The starting design was a nanobody (VHH) modelled against a cysteine dioxygenase family protein from Actinocorallia. All structures and outcomes here reflect a computational prediction of the interface, not laboratory measurements. Residues are numbered sequentially along each chain, not by an antibody scheme.

Target: MTVTATDTGTRALSARARSLAEDSAEWLHRVRLDPQGRWYERLHADADHEVWIISWLPGQSTGFHDHGGSAGAFAVVLGELQEALPEGPDVRTLEGGQVRGFGGHHVHDVRNVSGAPAVSVHVYAPPLSRMNRYDLDESGELVTLRSESAEDW

Starting design: QVQLVESGGGPVEAGGSLRLSCAASGRTGFIIAMAWFRQAPGKEREFLSVLDFNEDSTSIADSVKGRFTMSRDPAKITVYLQMNGLKPEDTAVYYCAAEEDYNSDDYDRPEDYDDWGQGTQVTVSS

Folding the sequences together gives this model.
Amino acid sequence: MTVTATDTGTRALSARARSLAEDSAEWLHRVRLDPQGRWYERLHADADHEVWIISWLPGQSTGFHDHGGSAGAFAVVLGELQEALPEGPDVRTLEGGQVRGFGGHHVHDVRNVSGAPAVSVHVYAPPLSRMNRYDLDESGELVTLRSESAEDW
Amino acid sequence: QVQLVESGGGPVEAGGSLRLSCAASGRTGFIIAMAWFRQAPGKEREFLSVLDFNEDSTSIADSVKGRFTMSRDPAKITVYLQMNGLKPEDTAVYYCAAEEDYNSDDYDRPEDYDDWGQGTQVTVSS
């Protein structure tokens, strides 16, 4: 994978995720399905960014979480995923070939609400070091459930 | 659905100024960037400026740099185009556009934008 020194903007991360999705023949054979929870594997990591591949059986989700200050992007390769934001009830469905890029303060919940497995590729810059997980209270405010570090995954 | 509504166009004398507004409504939480384009009769749409909400950054076309400035309302999804030193060749319909996917590294291609306003006419008289 080639990364330029200026590749940390969200548009550049999104382009990276799209390129990885377009090249999925190089890595799709590695993908597994795990009924106990999302399956994931790191494809690449260096000082500037890291890349994960994730599979999602129907009903599997992240819950609301942030990225510890890292910017990121994900591209859907197979199936579809739904992104929800804490600010409102609306959701966005991403199908194969579509990409979502986000800045370092982004909070979202990504879920497979379809009846078929989904596969996605995720790019983060800098590499993930922390992740906070959240719930929403009845007024729609984020309530921290826990914090994770790179050692937890 | 996202709806974009431009306002602030109209007639103006050469050398004058106008401020265009574009208000977004509907499903706006997923908008990642908003842009201004213009189209003069018989010409293709021309990129003017883009504001990226993830990076809180702007880019502006060289042809209008120094005369046009893009900004946003911090409280809502509304962007502005301040146009100074207007010339007759600035006469065009001005369009607001919104992007929900980064479809490329580029931001100056109309085909990469998901939502468009109906446009507002700017007419610059000599």
């Amino acid at each position: 994978m080639t990364v330029t020194a200026t590749d940390t903007g969200t548009r550049a991360l999104s382009a990276r995720a799209r390129s990885l999705a377009e090249d999925s023949a190089e890595w799709l054979h590695r993908v597994r399905l795990d009924p106990q929870g999302r399956w994931y594997e790191r494809l690449h990591a260096d000082a500037d960014h890291e890349v994960w591949i994730i599979s999602w059986l129907p009903g599997q989700s992240t819950g609301f979480h942030d990225h510890g200050g890292s910017a990121g992007a994900f591209a859907v390769v197979l199936g579809e995923l739904q992104e929800a934001l804490p600010e409102g009830p609306d959701v966005r469905t991403l199908e194969g070939g579509q990409v979502r890029g986000f800045g370092g303060h982004h909070v979202h919940d990504v879920r497979n609400v379809s009846g078929a497995p989904a596969v996605s590729v995720h790019v983060y810059a800098p590499p993930l070091s922390r992740m906070n997980r959240y719930d929403l209270d009845e007024s729609g405010e984020l309530v921290t459930l826990r914090s994770e570090s790179a050692e937890d995954w | 659905q996202v709806q974009l509504v431009e306002s602030g166009g109209g007639p103006v004398e050469a050398g004058g100024s106008l401020r265009l507004s574009c208000a977004a409504s509907g499903r706006t939480g997923f908008i990642i960037a908003m842009a201004w384009f213009r189209q003069a009769p018989g010409k293709e749409r021309e990129f003017l400026s883009v504001l990226d909400f993830n990076e809180d950054s702007t880019s502006i076309a060289d042809s209008v740099k120094g005369r046009f400035t893009m900004s946003r309302d911090p409280a809502k999804i509304t962007v502005y185009l301040q146009m100074n030193g207007l010339k007759p060749e600035d006469t065009a319909v001005y369009y607001c556009a919104a992007e929900e996917d980064y479809n490329s590294d580029d931001y100056d291609r109309p085909e990469d934008y998901d939502d468009w306003g109906q446009g507002t006419q700017v007419t610059v008289s000599s």

All three binding loops touched the target. In CDR1, Phe30 lay against target Glu83, Leu85, Asp90, Val91 and Arg92, with binder Arg27 alongside. In CDR2, Asn54 and Glu55 sat around target Thr10, and Asp52 formed a salt bridge with target Arg11. In CDR3, Glu99 and Asp101 paired with target Arg11 and Arg92, respectively, while Tyr102 rested on the helix carrying target Arg11, Ser14 and Arg18. This design was the first reference, and each mutant was built on and compared with the reference then current.

## Mutant 1: N103K

N103K, in CDR3, ranked higher and became the reference. The backbone of Asn103 had hydrogen-bonded to target Arg18, which the lysine only grazed. Target Arg11 gained backbone hydrogen bonds from binder Ser104 and Asp106 and lost its salt bridge with binder Asp52. The benefit may therefore have come from how the loop settled.

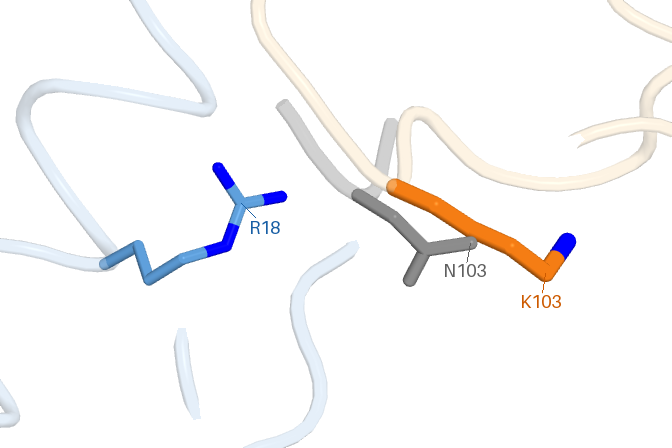
N103K beside target Arg18, with the old side chain in gray, the new one in orange and the target in blue. Throughout, dashed lines are the polar contacts of just the one model drawn; the text goes by what most predictions agree on, which may be fewer bonds.

## Mutant 2: D52R

The CDR2 mutation D52R was predicted to bind far worse. Asp52 had only brushed target Thr10 and Arg11, whereas the arginine lay against Arg11 and formed a salt bridge with target Asp7. The pose shifted, and despite some new contacts, binder Asn54 and Tyr102 lost hydrogen bonds to target Gly103 and Thr10, respectively. A long, positive side chain beside Arg11 was probably hard to accommodate.

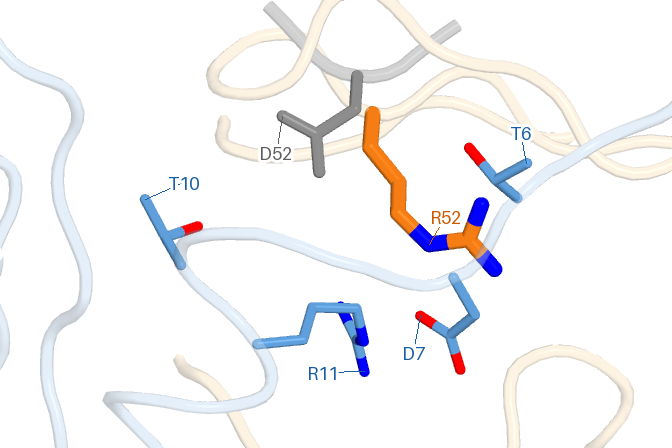
D52R with target Thr6, Asp7, Thr10 and Arg11.

## Mutant 3: R27Y

R27Y, in CDR1, came out far behind in the prediction. Arg27 had rested on target Asp90 and hydrogen-bonded to the backbone of target Val91. The mutant could not be placed reliably, so a poor fit of the rigid ring against this target loop was only a possible explanation.

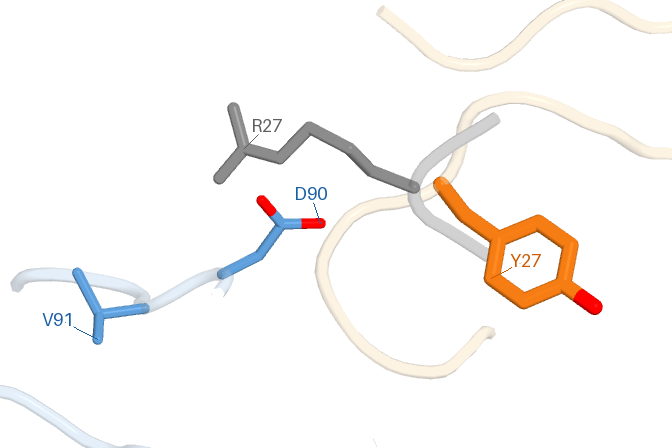
R27Y laid onto the reference pose, with target Asp90 and Val91.

## Mutant 4: G29F

The predicted effect of G29F, also in CDR1, was strongly negative. Gly29 had lightly touched target Leu85, and no dependable pose emerged with phenylalanine. There may have been too little room for a large ring.

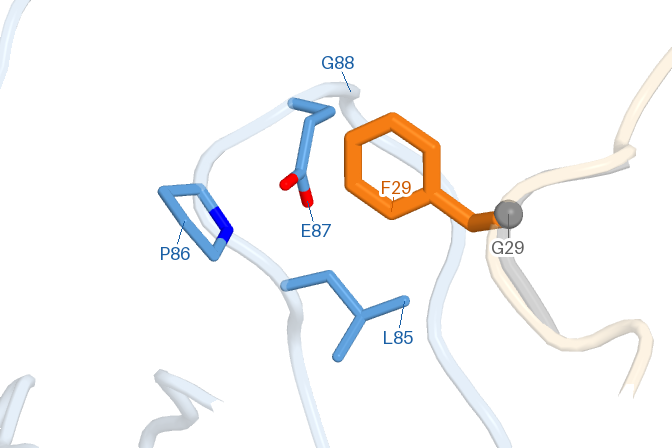
G29F overlaid on the reference pose, with target Leu85, Pro86, Glu87 and Gly88.

## Mutant 5: R27M

R27M ranked about level with the reference and was not kept. Methionine preserved the contact with target Asp90 but lacked the hydrogen bond to target Val91. This suggested that a long, flexible side chain mattered more at binder position 27 than that bond or the positive charge.

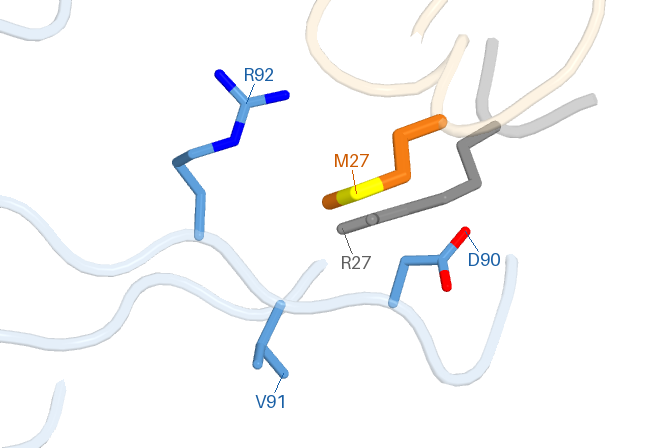
R27M with target Asp90, Val91 and Arg92.

## Mutant 6: F30I

F30I, in CDR1, ranked far lower. The phenylalanine had covered target Glu83, Leu85 and Asp90 through Arg92, and with isoleucine the binder's placement became uncertain. Isoleucine is also hydrophobic, but its smaller, branched shape probably could not replace the broad face of the ring.

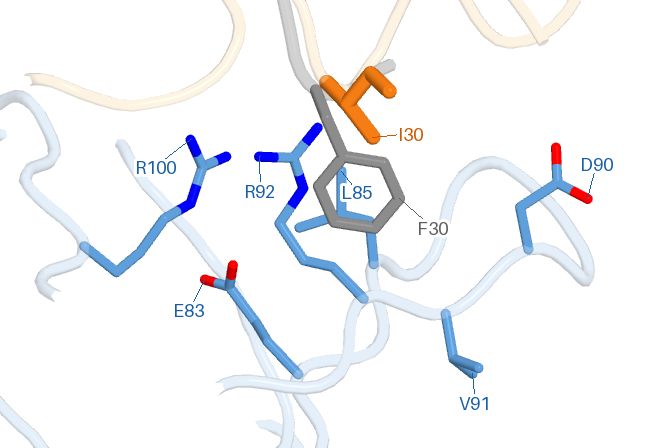
F30I laid onto the reference pose, with target Glu83, Leu85, Asp90, Val91, Arg92 and Arg100.

## Mutant 7: R27Y and N54G

R27Y combined with N54G, in CDR2, was predicted to bind much worse. Binder Asn54 had touched target Thr10, Phe102 and Gly103, hydrogen-bonding to the backbone of the last, while binder Arg27 had held target Asp90 and Val91. The mutant gave no trustworthy pose. Because R27Y alone had already fallen far behind, the effect of the glycine remained unknown.

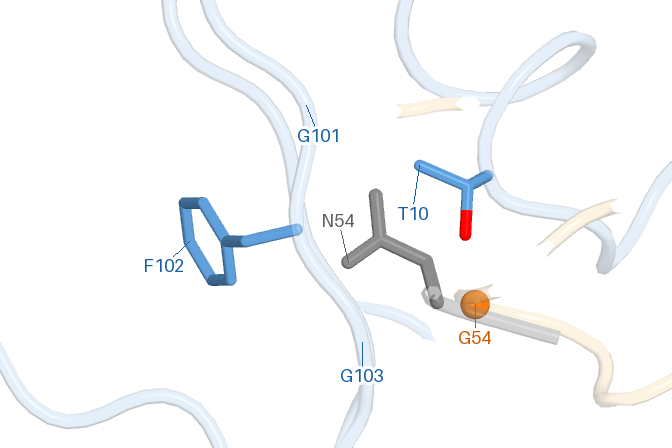
N54G with target Thr10, Gly101, Phe102 and Gly103.

## Mutant 8: R27I

R27I had a large negative predicted effect. No reliable pose showed what became of the arginine's contacts with target Asp90 and Val91. With methionine tolerated and both tyrosine and isoleucine disfavored, binder position 27 appeared to need a slender, flexible chain.

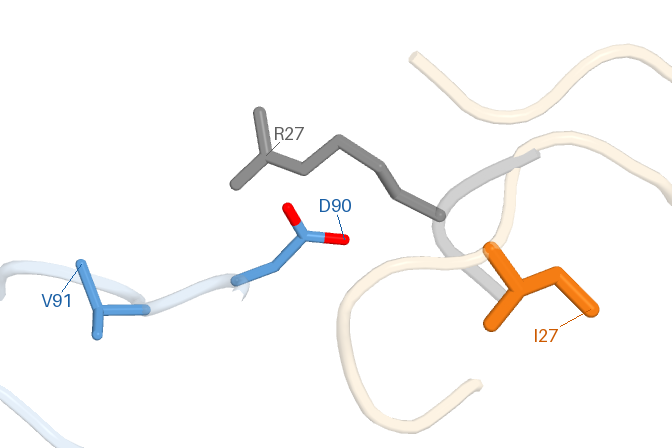
R27I overlaid on the reference pose, with target Asp90 and Val91.

## Mutant 9: Y107N

Y107N, in CDR3, left the ranking essentially unchanged and was not carried forward. Tyr107 had leaned on target Val3 in the reference, whereas the asparagine touched target Arg11. The aromatic ring seemed dispensable in this background.

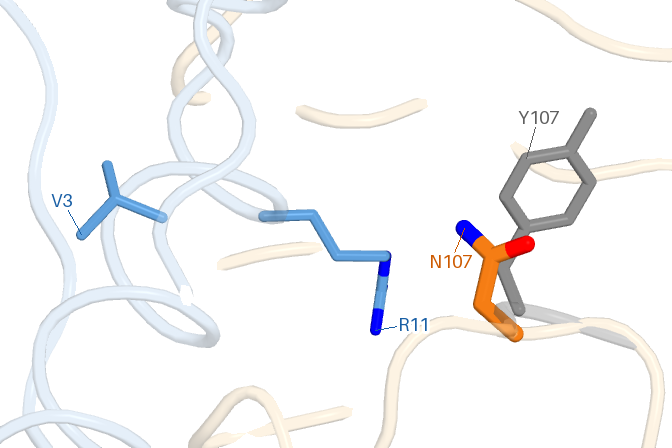
Y107N with target Val3 and Arg11.

## Mutant 10: E99D and Y102W

The CDR3 pair E99D and Y102W came out behind in the prediction. Glu99 had formed a salt bridge with target Arg11, but the shorter aspartate made no stable contact. Tryptophan retained the tyrosine's contacts with target Arg11, Ser14 and Arg18, while losing those with Gly101 and Thr10, including a hydrogen bond to the latter. Binder Asn54, Glu55 and Asp106 also lost hydrogen bonds, although Asp105 gained one. Either the reduced reach or the larger ring, or both, could have been responsible.

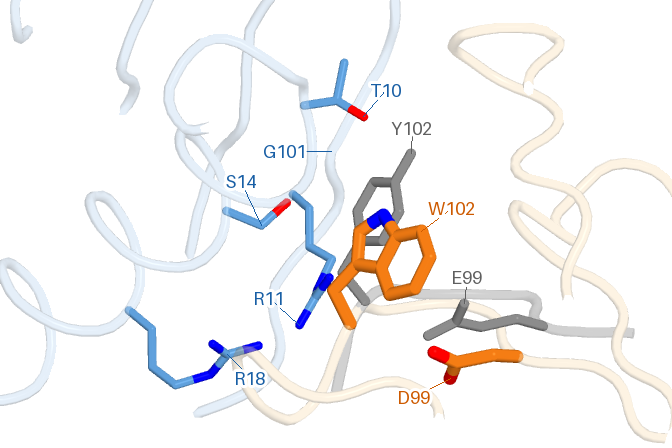
E99D and Y102W with target Thr10, Arg11, Ser14, Arg18 and Gly101.

## Mutant 11: D105L

D105L, in CDR3, was predicted to bind better and joined N103K in the reference. Asp105 had only skimmed target Val3, Ala5, Arg11 and Ala15. Leucine settled against Ala12 and Ala15 on the target helix and made a backbone-to-backbone hydrogen bond with target Ala5. The backbone of binder Lys103 also gained a hydrogen bond to target Arg18. The small nonpolar surface of the alanines probably suited leucine better than a charged carboxylate.

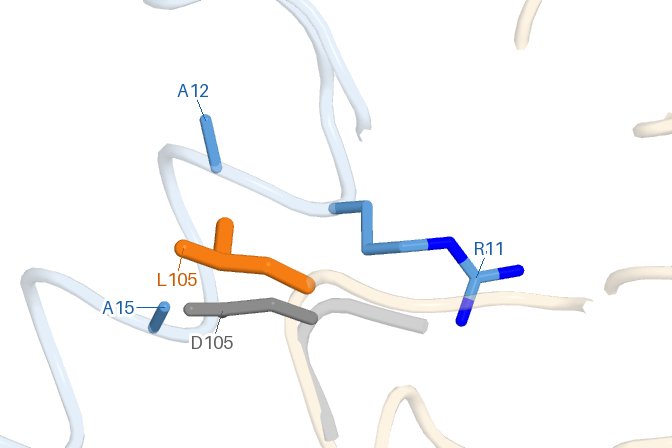
D105L with target Arg11, Ala12 and Ala15.

## Mutant 12: D106Y

The predicted effect of D106Y, in CDR3, was neutral, and the reference stayed as it was. Both residues hydrogen-bonded to target Arg11 through their backbone, which may explain why the side chain mattered little. A new backbone hydrogen bond from binder Glu100 to target Arg100 brought no evident advantage.

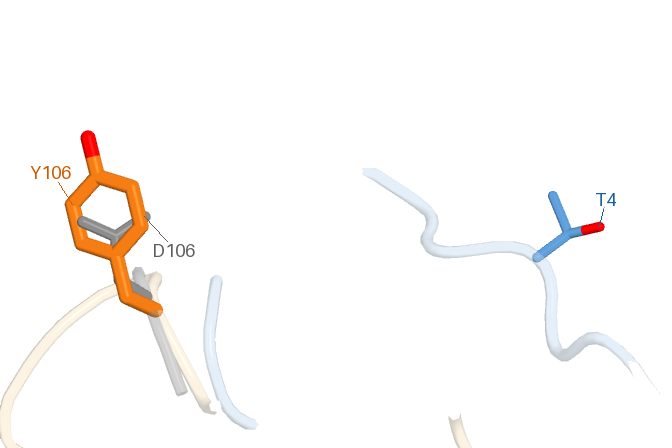
D106Y beside target Thr4.

## Mutant 13: I32Q and D101E

I32Q in CDR1 and D101E in CDR3 together came out ahead in the prediction, and both entered the reference. Ile32 had scarcely reached target Arg100 and Gly101, whereas glutamine hydrogen-bonded to the Gly101 backbone. Binder Glu101 kept the aspartate's salt bridge with target Arg92, added another with Arg18, touched Gln98 and hydrogen-bonded to the Val99 backbone. Its extra methylene plausibly let it reach both arginines. Binder Asn54 and Tyr102 lost packing against target Gly103 and Gly101, respectively. Neither mutation was tested alone, so the gain could not be assigned to either.

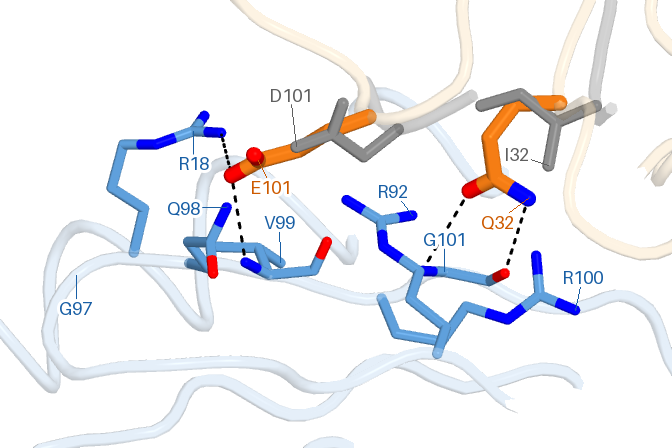
I32Q and D101E with target Arg18, Arg92 and Gly97 through Gly101.

## Mutant 14: F30I

F30I, repeated on the updated reference, again ranked far lower. Of the target patch that Phe30 had covered, isoleucine reached only Arg92, and binder Leu105 also lost contact with target Ala15. This supported the inference that the ring's breadth helped seat the binder.

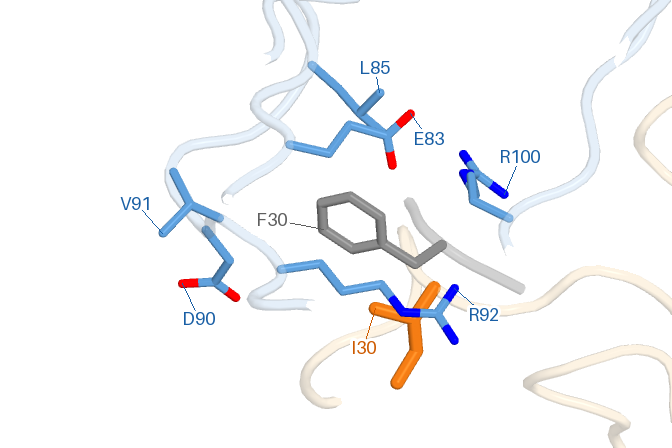
F30I with target Glu83, Leu85, Asp90, Val91, Arg92 and Arg100.

## Mutant 15: E101Y

With E101Y in CDR3, the binder was predicted to bind far worse. Tyrosine lay against target Arg92, Gln98 and Arg100 and hydrogen-bonded to the Thr93 backbone, but the glutamate's salt bridges with target Arg18 and Arg92 were gone. Binder Glu100 and Asp106 also lost backbone hydrogen bonds. Added packing, here and elsewhere, apparently could not replace a negative charge between the arginines.

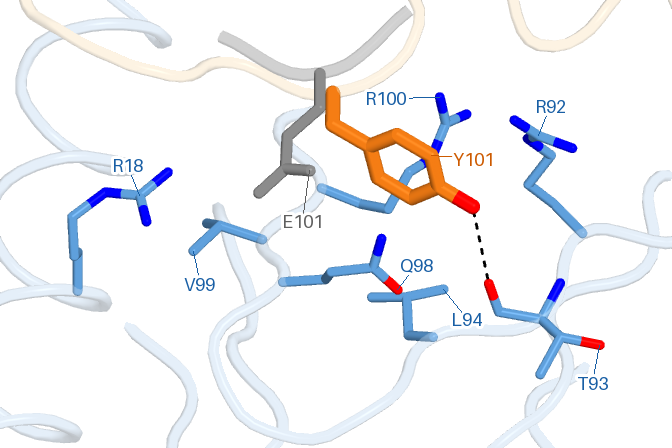
E101Y with target residues including Arg18, Arg92, Thr93, Gln98 and Arg100.

## Mutant 16: G29P

G29P, in CDR1, came out about even in the prediction and was not adopted. Like glycine, proline made only glancing contact with target Leu85 and Arg100. The salt bridge to target Arg92 passed from binder Glu101 to Glu100, which lost its backbone hydrogen bond to that arginine. Taken with G29F, this suggested that position 29 accepted a compact residue without requiring glycine.

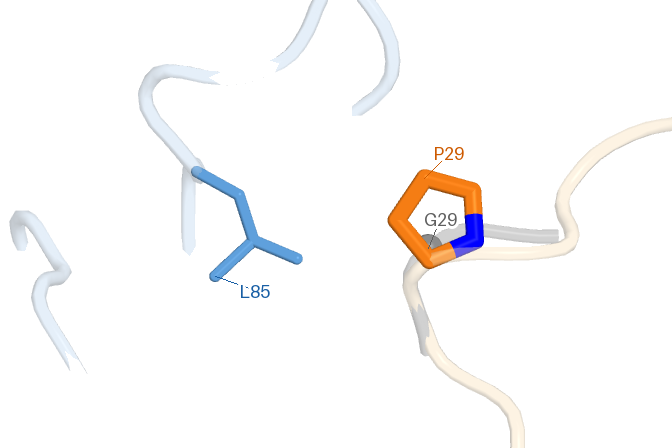
G29P beside target Leu85.

## The final design and the target's preferences

The best design carried I32Q, D101E, N103K and D105L. It ranked far higher than the starting design, and its interface was predicted with confidence.

Final design: QVQLVESGGGPVEAGGSLRLSCAASGRTGFIQAMAWFRQAPGKEREFLSVLDFNEDSTSIADSVKGRFTMSRDPAKITVYLQMNGLKPEDTAVYYCAAEEEYKSLDYDRPEDYDDWGQGTQVTVSS

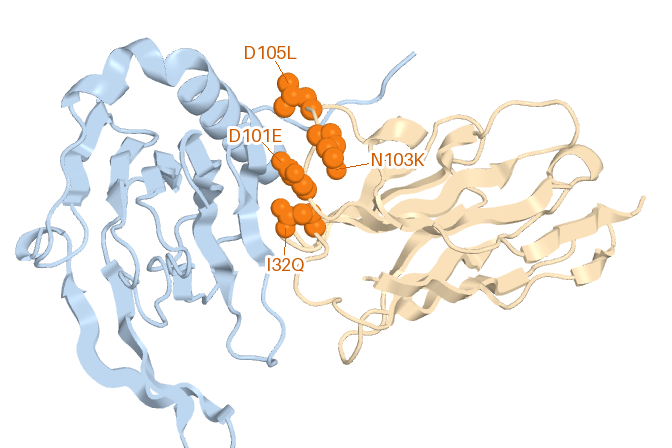
The final complex, with the target in pale blue, the binder in pale orange and the side chains changed by I32Q, D101E, N103K and D105L as orange spheres.

The predictions favored a binder that met the target's arginines with acidic side chains and covered the nonpolar surfaces nearby. The clearest preferences were an aromatic ring at binder position 30, over target Leu85 and its neighbors, and a carboxylate at position 101, where glutamate reached target Arg18 and Arg92. Leucine at binder position 105 suited the alanines of the target helix, lysine at 103 seemed to help indirectly, and position 27 favored a long, flexible chain. Binder Gln32, Glu99 and Tyr102 supplied polar contacts to target Gly101, Arg11 and Thr10, respectively, but were examined only in double mutants. Binder positions 106 and 107 each tolerated the substitution tried.

The predictions argued against tyrosine or isoleucine at binder position 27, a large ring at 29, a smaller branched residue at 30, arginine at 52 next to target Arg11, and trading the negative charge at 101 for aromatic packing.